Optimizing a nanobody against an acidic, mixed-polarity site on a bacterial MmeI-like domain

The site considered here poses a mixed chemical problem. Acidic side chains call for positive charge or hydrogen bonding, yet basic residues lie close by and would repel that same charge. Small nonpolar patches sit between them, and exposed loop backbone offers hydrogen bonds that do not depend on the target's side chains. A binder has to satisfy all of these at once. The target is the MmeI-like N-terminal domain-containing protein from Bacteria, and the binder is a nanobody. All structures and binding outcomes described here are computed predictions; none has been measured.

Target sequence: MALSWNEIRDRALTFSKEWADTSNEGADAKPFLVEFFNVFGVSRKKMASFEHRVKKLDAHDGYIDLLWKGNILIEMKSRGKSLDKAFTQAKDYLHGLKQHELPKYILVSDFETFRLHDLEEDSIVEFKLSELVQNVQHFASLLGYQKKVY
Starting nanobody sequence: QVQLQESGGGLVQAGGSLRLSCAASERTDILYAVGWFRQGPGKEREFAAAIRGRRGKTYYADSVKGRFTISRDNDKNTVYLQMNSLKPDDTAVYYCAAKYPSQNSPRTPDEYYNYWGQGTQVTVSS

Predicted complex (target, then binder):
């Protein structure tokens, strides 16, 4: 069910407060991502259809936290870990995907900082969890919402 | 690091056609962009055409729009430039260039392509 932008912002504020001190990769990433997508009204059933903890092509690199084929690839790191390295590893994973599985976006995050890469426009948006309310509209195209007008 | 090899250049009469090929050492649909640039005698290198993103949106310089068509074959890791209605002013060395998705830079201008082929000569006689 689609939400109003006001409801999305309200959920984003609640989410950002609940997760403000999260630092762990792995143990917290799945519930974090489930609640993150709930901000936009994505159901837990829909979340279950995504691929979680996908093994990277180089086994030494660990796992991709979430893959929604054709849409978004998400890599979570513990707070303070390099997002540049996370993006390089996520980009390398694309070699293992068929063309129709290639995502439009890569999101890297250490639970505090979000860096959203739009692979079609080669644009990057970076914001803090505390700023999510002001940044929810960057996810509009991915999630089927209309961007707010000017 | 992607390596690019151009082919298909040569001598052609005005009004004729050529198809240039750019063979890449890896998949071109995971690159942000593959483009064609050209440098005519005594001129600066200029943009001609590009194909971007996984959807393959295409871009053309005004001087070639309607005459040139860029395309790609993902199975062959190859990008093509079909050049029709060629004019003597199209005489140039044509370069293939590629760009990966940006790490953390601002949006990159067209001339900021990081990887380049050796070039192939196209000569259009009148």
């Amino acid at each position: 069910m689609a939400l109003s932008w006001n409801e999305i912002r309200d959920r984003a504020l609640t989410f950002s407060k609940e997760w403000a001190d999260t630092s762990n990769e792995g143990a917290d990433a799945k519930p974090f991502l489930v609640e993150f997508f709930n901000v936009f009204g994505v159901s837990r059933k829909k979340m279950a259809s995504f691929e979680h903890r996908v093994k990277k092509l180089d086994a030494h690199d660990g796992y991709i936290d979430l893959l929604w084929k054709g849409n978004i690839l998400i890599e979570m790191k513990s707070r303070g870990k390099s997002l540049d390295k996370a993006f390089t590893q996520a980009k390398d994973y694309l070699h293992g995907l068929k063309q129709h599985e290639l995502p439009k976006y890569i999101l890297v995050s250490d639970f505090e900082t979000f860096r959203l890469h739009d692979l079609e426009e080669d644009s990057i948006v970076e914001f803090k969890l505390s700023e999510l309310v002001q940044n929810v509209q960057h996810f509009a195209s991915l999630l089927g919402y209309q961007k707010k007008v000017y | 690091q992607v390596q690019l090899q151009e082919s298909g250049g040569g001598l052609v009469q005005a009004g004729g056609s050529l198809r240039l090929s750019c063979a890449a050492s890896e998949r071109t649909d995971i690159l942000y962009a593959v483009g064609w640039f050209r440098q005519g005698p005594g001129k600066e290198r200029e943009f001609a055409a590009a194909i971007r993103g996984r959807r393959g949106k295409t871009y053309y310089a005004d001087s070639v729009k309607g005459r040139f068509t860029i395309s790609r074959d993902n199975d062959k890791n190859t990008v093509y430039l079909q050049m029709n209605s060629l004019k003597p002013d199209d005489t140039a060395v044509y370069y293939c260039a590629a760009k990966y998705p940006s790490q953390n830079s601002p949006r990159t201008p067209d001339e900021y392509y990081n990887y380049w082929g050796q070039g192939t000569q196209v000569t259009v006689s009148s």

Residues are numbered sequentially along each chain, so nanobody positions do not follow an antibody numbering scheme. On the target, Asp84, Phe87, Lys91, Leu94 and His95 lie on helices, Arg115, His117, Asp122 and Ile124 on strands, and Gln99, Leu102, Lys104, Leu119, Glu120 and Glu121 in loops. In the starting model, the nanobody's CDR1 meets the region around His95 and Leu102, CDR2 reaches Glu120 and Lys104, and CDR3 lies across Asp84, Lys91 and Asp122. This design is the first working design.

The first candidate combines Arg27 to Lys and Ile30 to Leu in CDR1 with Pro101 to Gln in CDR3. Predicted binding is strongly reduced, and the working design stays. Arg27 had hydrogen-bonded through its side chain to the backbone of target His95 and Leu97, Ile30 had rested against Leu94, His95 and Leu102, and Pro101 had covered Lys91 and Leu119. The model finds no dependable placement for the variant. Lysine keeps the positive charge of arginine, so loss of charge cannot be the explanation at position 27, and the three changes are not separated.

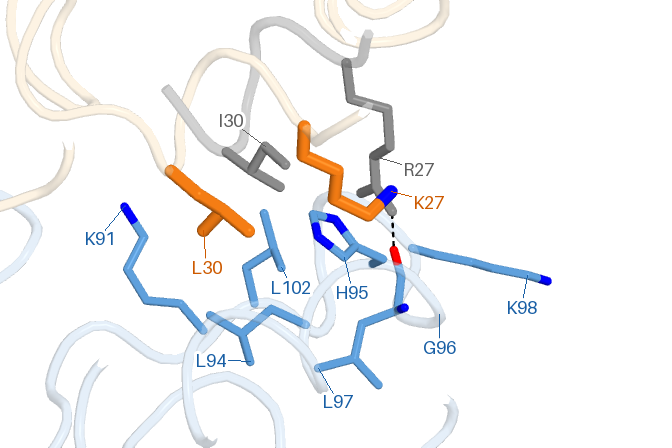
Arg27 to Lys and Ile30 to Leu near target Leu94, His95, Leu97 and Leu102, with the old side chains gray, the new ones orange and the target's residues blue. These views use one predicted model apiece and draw its polar contacts as dashes; a bond that most other predictions lack is treated as absent in the text.

In the second candidate, Arg55 to Asp in CDR2 joins Ser102 to Tyr in CDR3. The pair is strongly disfavored by the calculation and is not kept. Arg55 had formed a salt bridge with target Glu120, while Ser102 had hydrogen-bonded to Asp122 through both its backbone and its side chain. Neither new residue is placed reliably. Aspartate would put negative charge beside Glu120, a likely source of repulsion, although the tyrosine may contribute too.

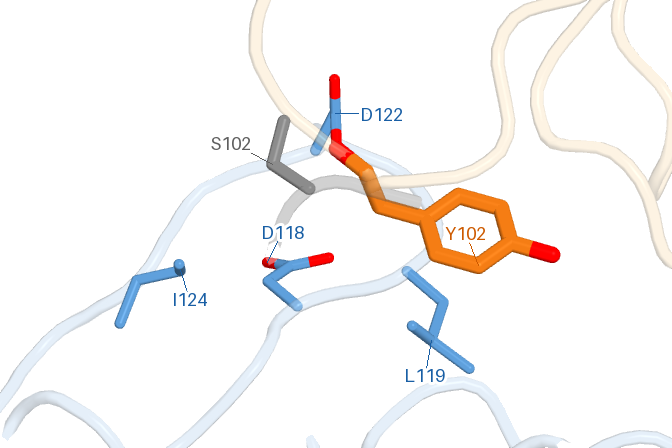
Ser102 to Tyr near target Leu119, Asp122 and Ile124.

Next come Arg27 to Tyr in CDR1 and two CDR3 changes, Gln103 to Arg and Ser105 to Glu. The candidate is predicted to destabilize the complex severely, so the working design is unchanged. Gln103 had contacted Asp84 and hydrogen-bonded to its backbone, and Ser105 had only slight contact with Ile124. No trustworthy interface is modelled for the replacements. An arginine near Asp84 might look attractive on charge alone, but in this combination it does not rescue the complex.

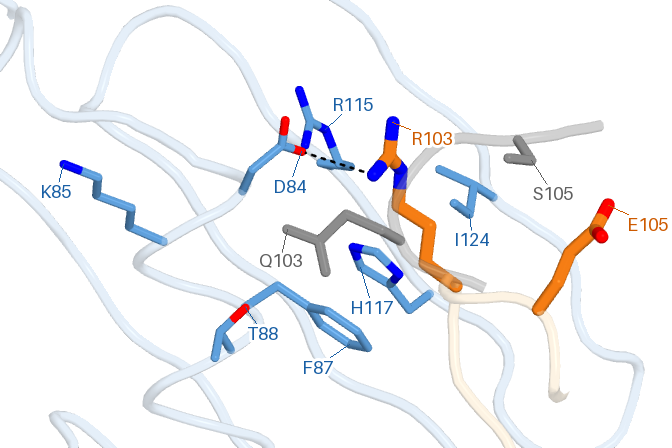
Gln103 to Arg and Ser105 to Glu near target Asp84, Phe87, Arg115 and Ile124.

A fourth candidate carries Arg27 to Trp and Tyr32 to Phe in CDR1, plus Pro101 to Asn in CDR3. Predicted binding falls sharply, and none of the changes is retained. Before the change, Tyr32 lay against target Glu121 and Asp122, and Pro101 against Lys91 and Leu119. The variant's own contacts cannot be read from the model. Tryptophan lacks the charge of Arg27 and is much bulkier, which may disturb the contact with the loop backbone, but the fault cannot be assigned to one position.

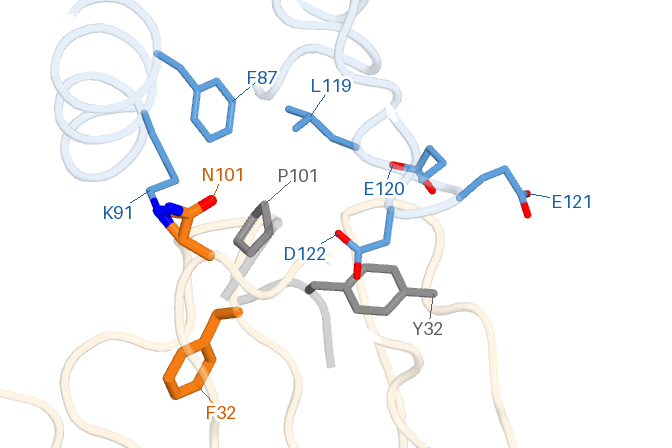
Pro101 to Asn and Tyr32 to Phe near target Lys91, Leu119, Glu121 and Asp122.

Tyr32 to Phe appears again in the following candidate, now with the CDR3 changes Gln103 to Ile and Asn104 to Ser. Predicted binding is improved, and this candidate becomes the working design. Phe32 keeps the contacts of Tyr32 with Glu121 and Asp122. Ile103 gives up the side-chain hydrogen bond to the backbone of Asp84 but still touches that residue, reaches Phe87, and hydrogen-bonds through its own backbone to Arg115. Ser104, like Asn104, makes only marginal contact. The nonpolar match between Ile103 and Phe87 probably helps, though the three changes were made together.

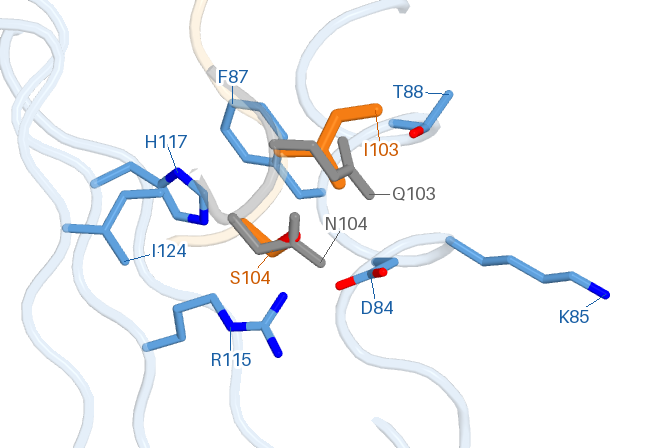
Gln103 to Ile and Asn104 to Ser near target Asp84, Phe87, Arg115 and Ile124.

Arg27 to Ile, Pro101 to His and Ser102 to Lys are then introduced into the new working design. The calculation strongly disfavors the result, and the three are dropped. In the working design, Pro101 touches Phe87, Lys91 and Leu119, while Ser102 bonds to His117 and Asp122 through its backbone and to Asp122 through its side chain. These contacts have no reliable counterpart in the variant. Lysine's charge should suit Asp122, so simple charge matching does not account for the loss. Isoleucine, however, has no side-chain group to replace the hydrogen bonds of Arg27.

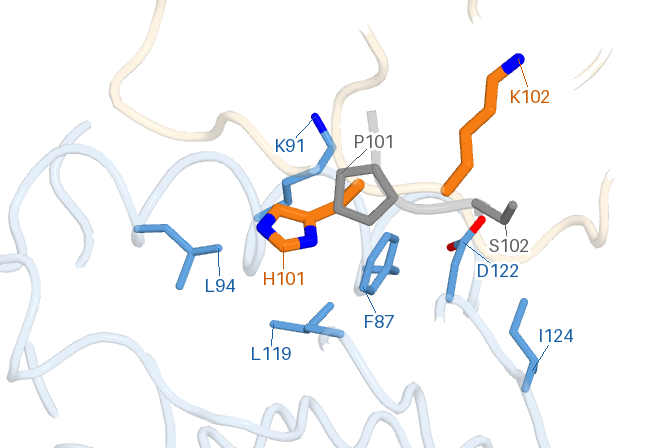
Pro101 to His and Ser102 to Lys, laid onto the earlier design's pose, near target Phe87, Lys91, Leu119 and Asp122.

With Arg27 to Phe in CDR1 and Arg52 to Ser in CDR2, the complex is again predicted to be far less stable, and the working design stands. Arg27 still served the backbone of His95 and Leu97, and Arg52 formed a salt bridge with Glu121. The variant has no well-defined modelled interface. Neutral serine cannot form that salt bridge, which may explain part of the loss. Phenylalanine may account for the rest.

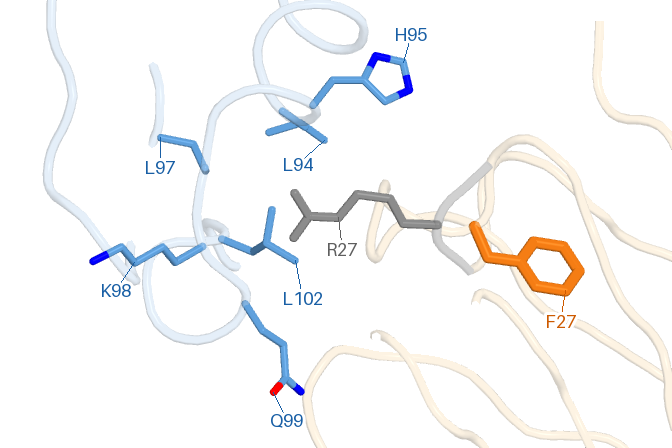
Arg27 to Phe, laid onto the earlier design's pose, near target Leu94, His95, Leu97 and Leu102.

Two small CDR3 changes follow, Ser102 to Thr and Ser104 to Thr. Predicted binding is nevertheless strongly reduced, and both are rejected. Thr102 keeps its hydrogen bonds to Asp122 but loses the backbone bond to His117. Thr104 no longer touches Arg115, and the neighboring Ile103 loses its backbone bond to the same residue. Threonine's extra bulk may disturb a tight fit, yet the lost contacts look modest beside so large a drop.

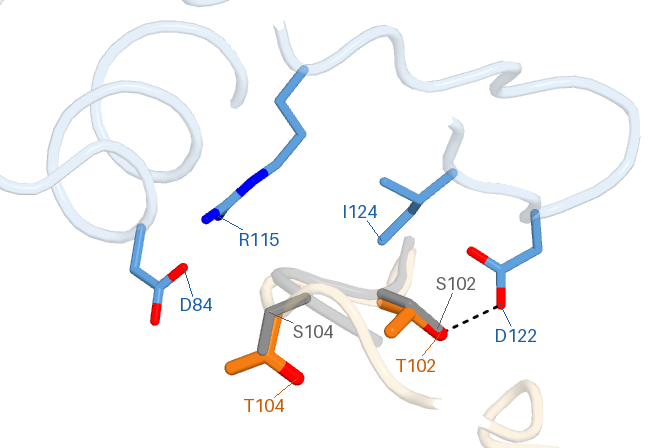
Ser102 to Thr and Ser104 to Thr near target Asp84, Arg115, Asp122 and Ile124.

Another candidate brings together Arg27 to Val and Phe32 to Asn in CDR1 and Arg54 to Asp in CDR2. It is heavily disfavored by the calculation and not carried forward. Arg54 had paired with Glu120, hydrogen-bonded to the backbone of Leu102, and lain along Leu102 and Lys104. Phe32 had covered Glu121 and Asp122. No reliable arrangement replaces these contacts. Reversing the charge at position 54 likely sets it against Glu120, but the other two changes remain possible contributors.

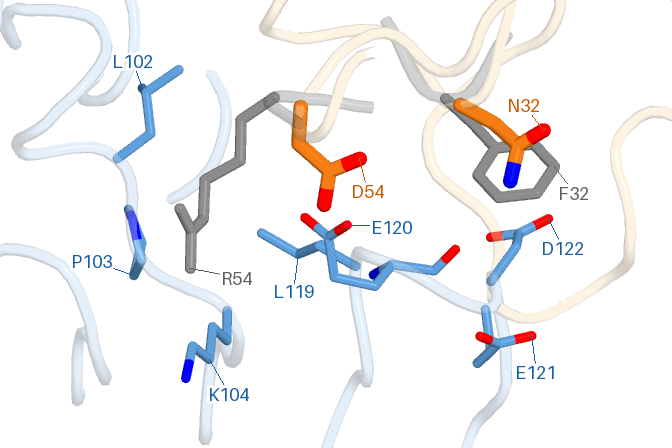
Arg54 to Asp and Phe32 to Asn, laid onto the earlier design's pose, near target Leu102, Lys104, Glu120 and Glu121.

Arg55 to Thr in CDR2 and Ser105 to Pro in CDR3 make up the next candidate. Predicted binding is improved, and both changes enter the working design. Arg55 had been resting on Glu120 without a salt bridge; Thr55 stays against that residue and adds a hydrogen bond to it. Pro105 gains fuller contact with Arg115 and Ile124. Elsewhere, Arg52 now bonds with Glu120 as well as Glu121, and Phe32 also touches Glu120. Proline's nonpolar surface plausibly suits Ile124, but the benefit cannot be divided between the two changes.

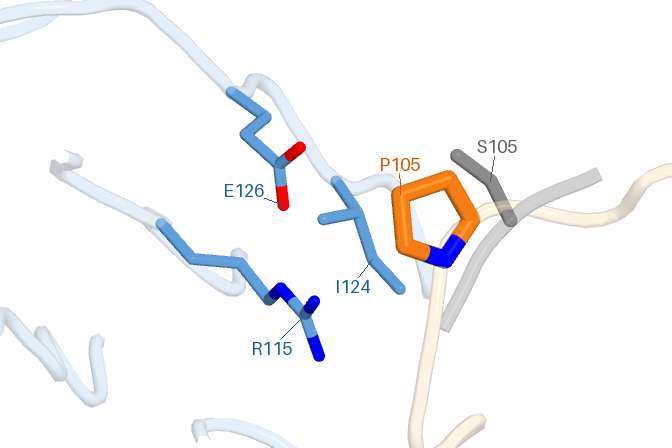
Ser105 to Pro near target Arg115, Ile124 and Glu126.

Arg27 to Val is tried again, this time with Ile103 to Thr and Ser104 to Val in CDR3. The candidate is predicted to bind far more weakly, leaving the working design in place. At stake were the side-chain bonds from Arg27 to the loop backbone and the contact of Ile103 with Asp84 and Phe87. The model gives no dependable new contacts. Threonine is more polar than isoleucine and may suit Phe87 less well, though this is only one of three changes.

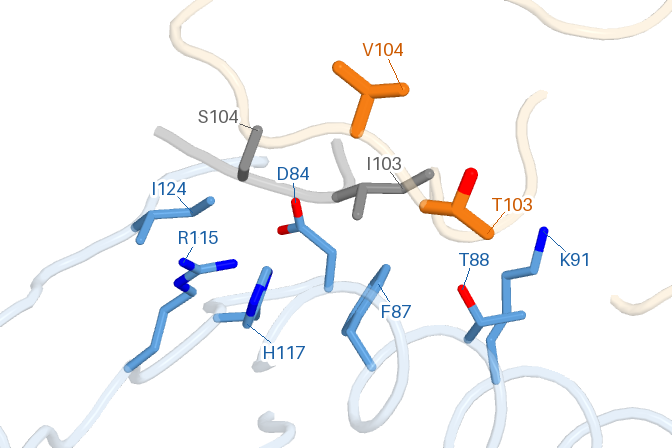
Ile103 to Thr and Ser104 to Val near target Asp84, Phe87, Arg115 and Ile124.

Both changes in the next candidate keep nonpolar side chains in CDR3: Pro101 to Val and Ile103 to Met. Predicted binding is still greatly reduced, and neither is adopted. Val101 holds Phe87 and Leu119 but loses Lys91. Met103 holds Phe87 but loses Asp84 and the backbone bond to Arg115. Arg52 also loses its salt bridge with Glu121, while Glu26 gains contact with His95. Nonpolar character alone therefore appears insufficient here; shape may matter as well.

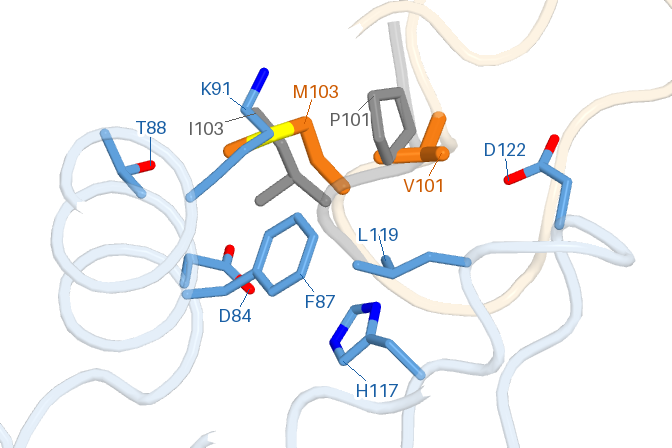
Ile103 to Met and Pro101 to Val near target Asp84, Phe87, Lys91 and Leu119.

In CDR2, Arg52 to Lys is paired with Thr55 to Ser. Predicted binding is essentially unchanged, and the working design is kept. Lys52 retains the hydrogen bond to the backbone of Glu120 and the salt bridge with Glu121, but not the one with Glu120. Ser55 keeps its hydrogen bond to Glu120 with less surface contact. The preserved positive charge at 52 and hydroxyl at 55 probably explain the tolerance.

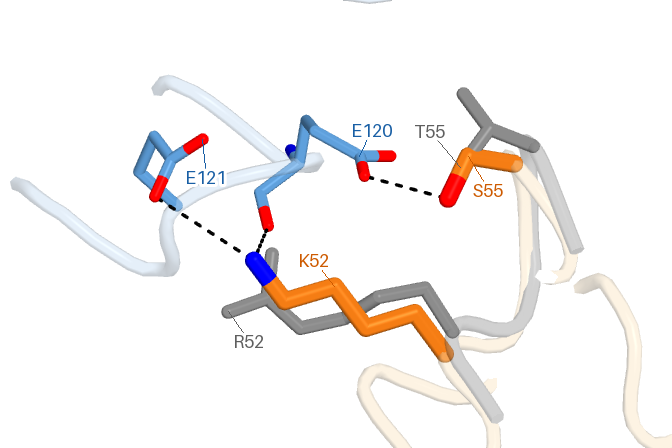
Arg52 to Lys and Thr55 to Ser near target Glu120 and Glu121.

Thr55 to Ser returns alongside Ser102 to Thr and Ile103 to Tyr. This candidate is strongly disfavored, and the working design remains. Ser55 again bonds to Glu120. Thr102, however, loses its hydrogen bonds to His117 and Asp122, and Tyr103 keeps Asp84 but loses Phe87 and the backbone bond to Arg115. Arg52 gives up its salt bridge with Glu121. New contacts from Glu26, Phe32 and Pro101 do not compensate. Since Thr55 to Ser was tolerated in the previous pairing, the CDR3 changes are the likelier cause, without being separable.

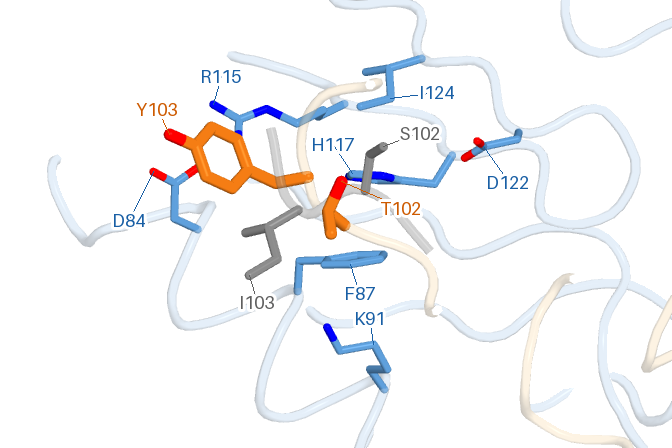
Ile103 to Tyr and Ser102 to Thr near target Asp84, Phe87, Arg115 and Asp122.

Ser104 to Asn, which restores the starting residue, is combined with Pro105 to Lys. The calculation sees no meaningful difference, so the working design is not replaced. Asn104 gains a hydrogen bond to Asp84, whereas Lys105 keeps Ile124 and loses contact with Arg115, perhaps because the two carry like charge. A gain and a loss may offset each other here.

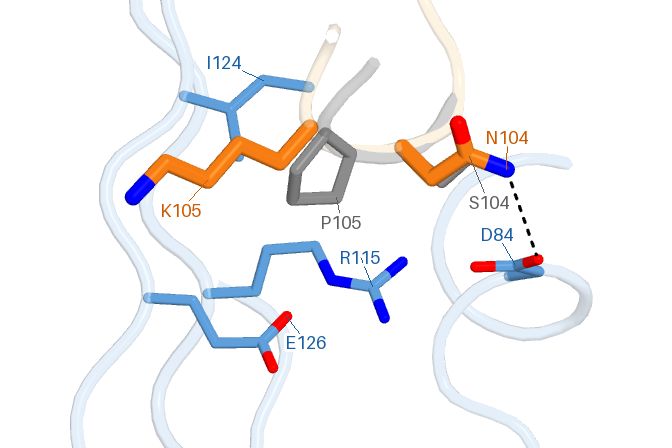
Ser104 to Asn and Pro105 to Lys near target Asp84, Arg115 and Ile124.

The best design overall is therefore the one carrying Phe32, Thr55, Ile103, Ser104 and Pro105. Its predicted binding is greatly improved over the starting nanobody, and its interface is modelled with confidence.

Final nanobody sequence: QVQLQESGGGLVQAGGSLRLSCAASERTDILFAVGWFRQGPGKEREFAAAIRGRTGKTYYADSVKGRFTISRDNDKNTVYLQMNSLKPDDTAVYYCAAKYPSISPPRTPDEYYNYWGQGTQVTVSS

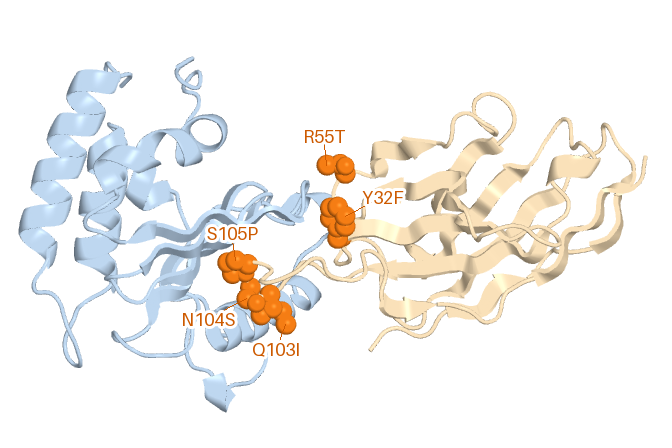
The whole final complex, with the target pale blue, the binder pale orange and the side chains that differ from the start shown as orange spheres.

Taken together, the predictions favor a binder that matches each part of this site separately. In CDR1, Arg27 is best kept: its side chain reaches the backbone of target His95 and Leu97, and every replacement, including lysine, appears in a strongly disfavored candidate, though always with other changes. Phenylalanine is compatible with position 32, beside the acidic loop. In CDR2, position 52 needs positive charge for Glu120 and Glu121, and lysine seems to serve nearly as well as arginine. Position 54 favors arginine, which spans Leu102, Lys104 and the nearby backbone. Position 55 suits a small hydroxyl side chain facing Glu120; aspartate there, or at 54, is best avoided.

CDR3 appears less forgiving. Proline at 101 and serine at 102 are favored over everything tried, although no replacement was tested alone. Isoleucine at 103 is the preferred contact for Phe87, while arginine, threonine, methionine and tyrosine all occur in poor combinations. Position 104 accepts serine or asparagine, with threonine and valine doubtful. Position 105 tolerates proline or lysine near Ile124, whereas glutamate appears only in a failed combination. The broader lesson is that matching charge or polarity is not enough by itself: the predictions also favor preserving the backbone hydrogen bonds and the close fit around them.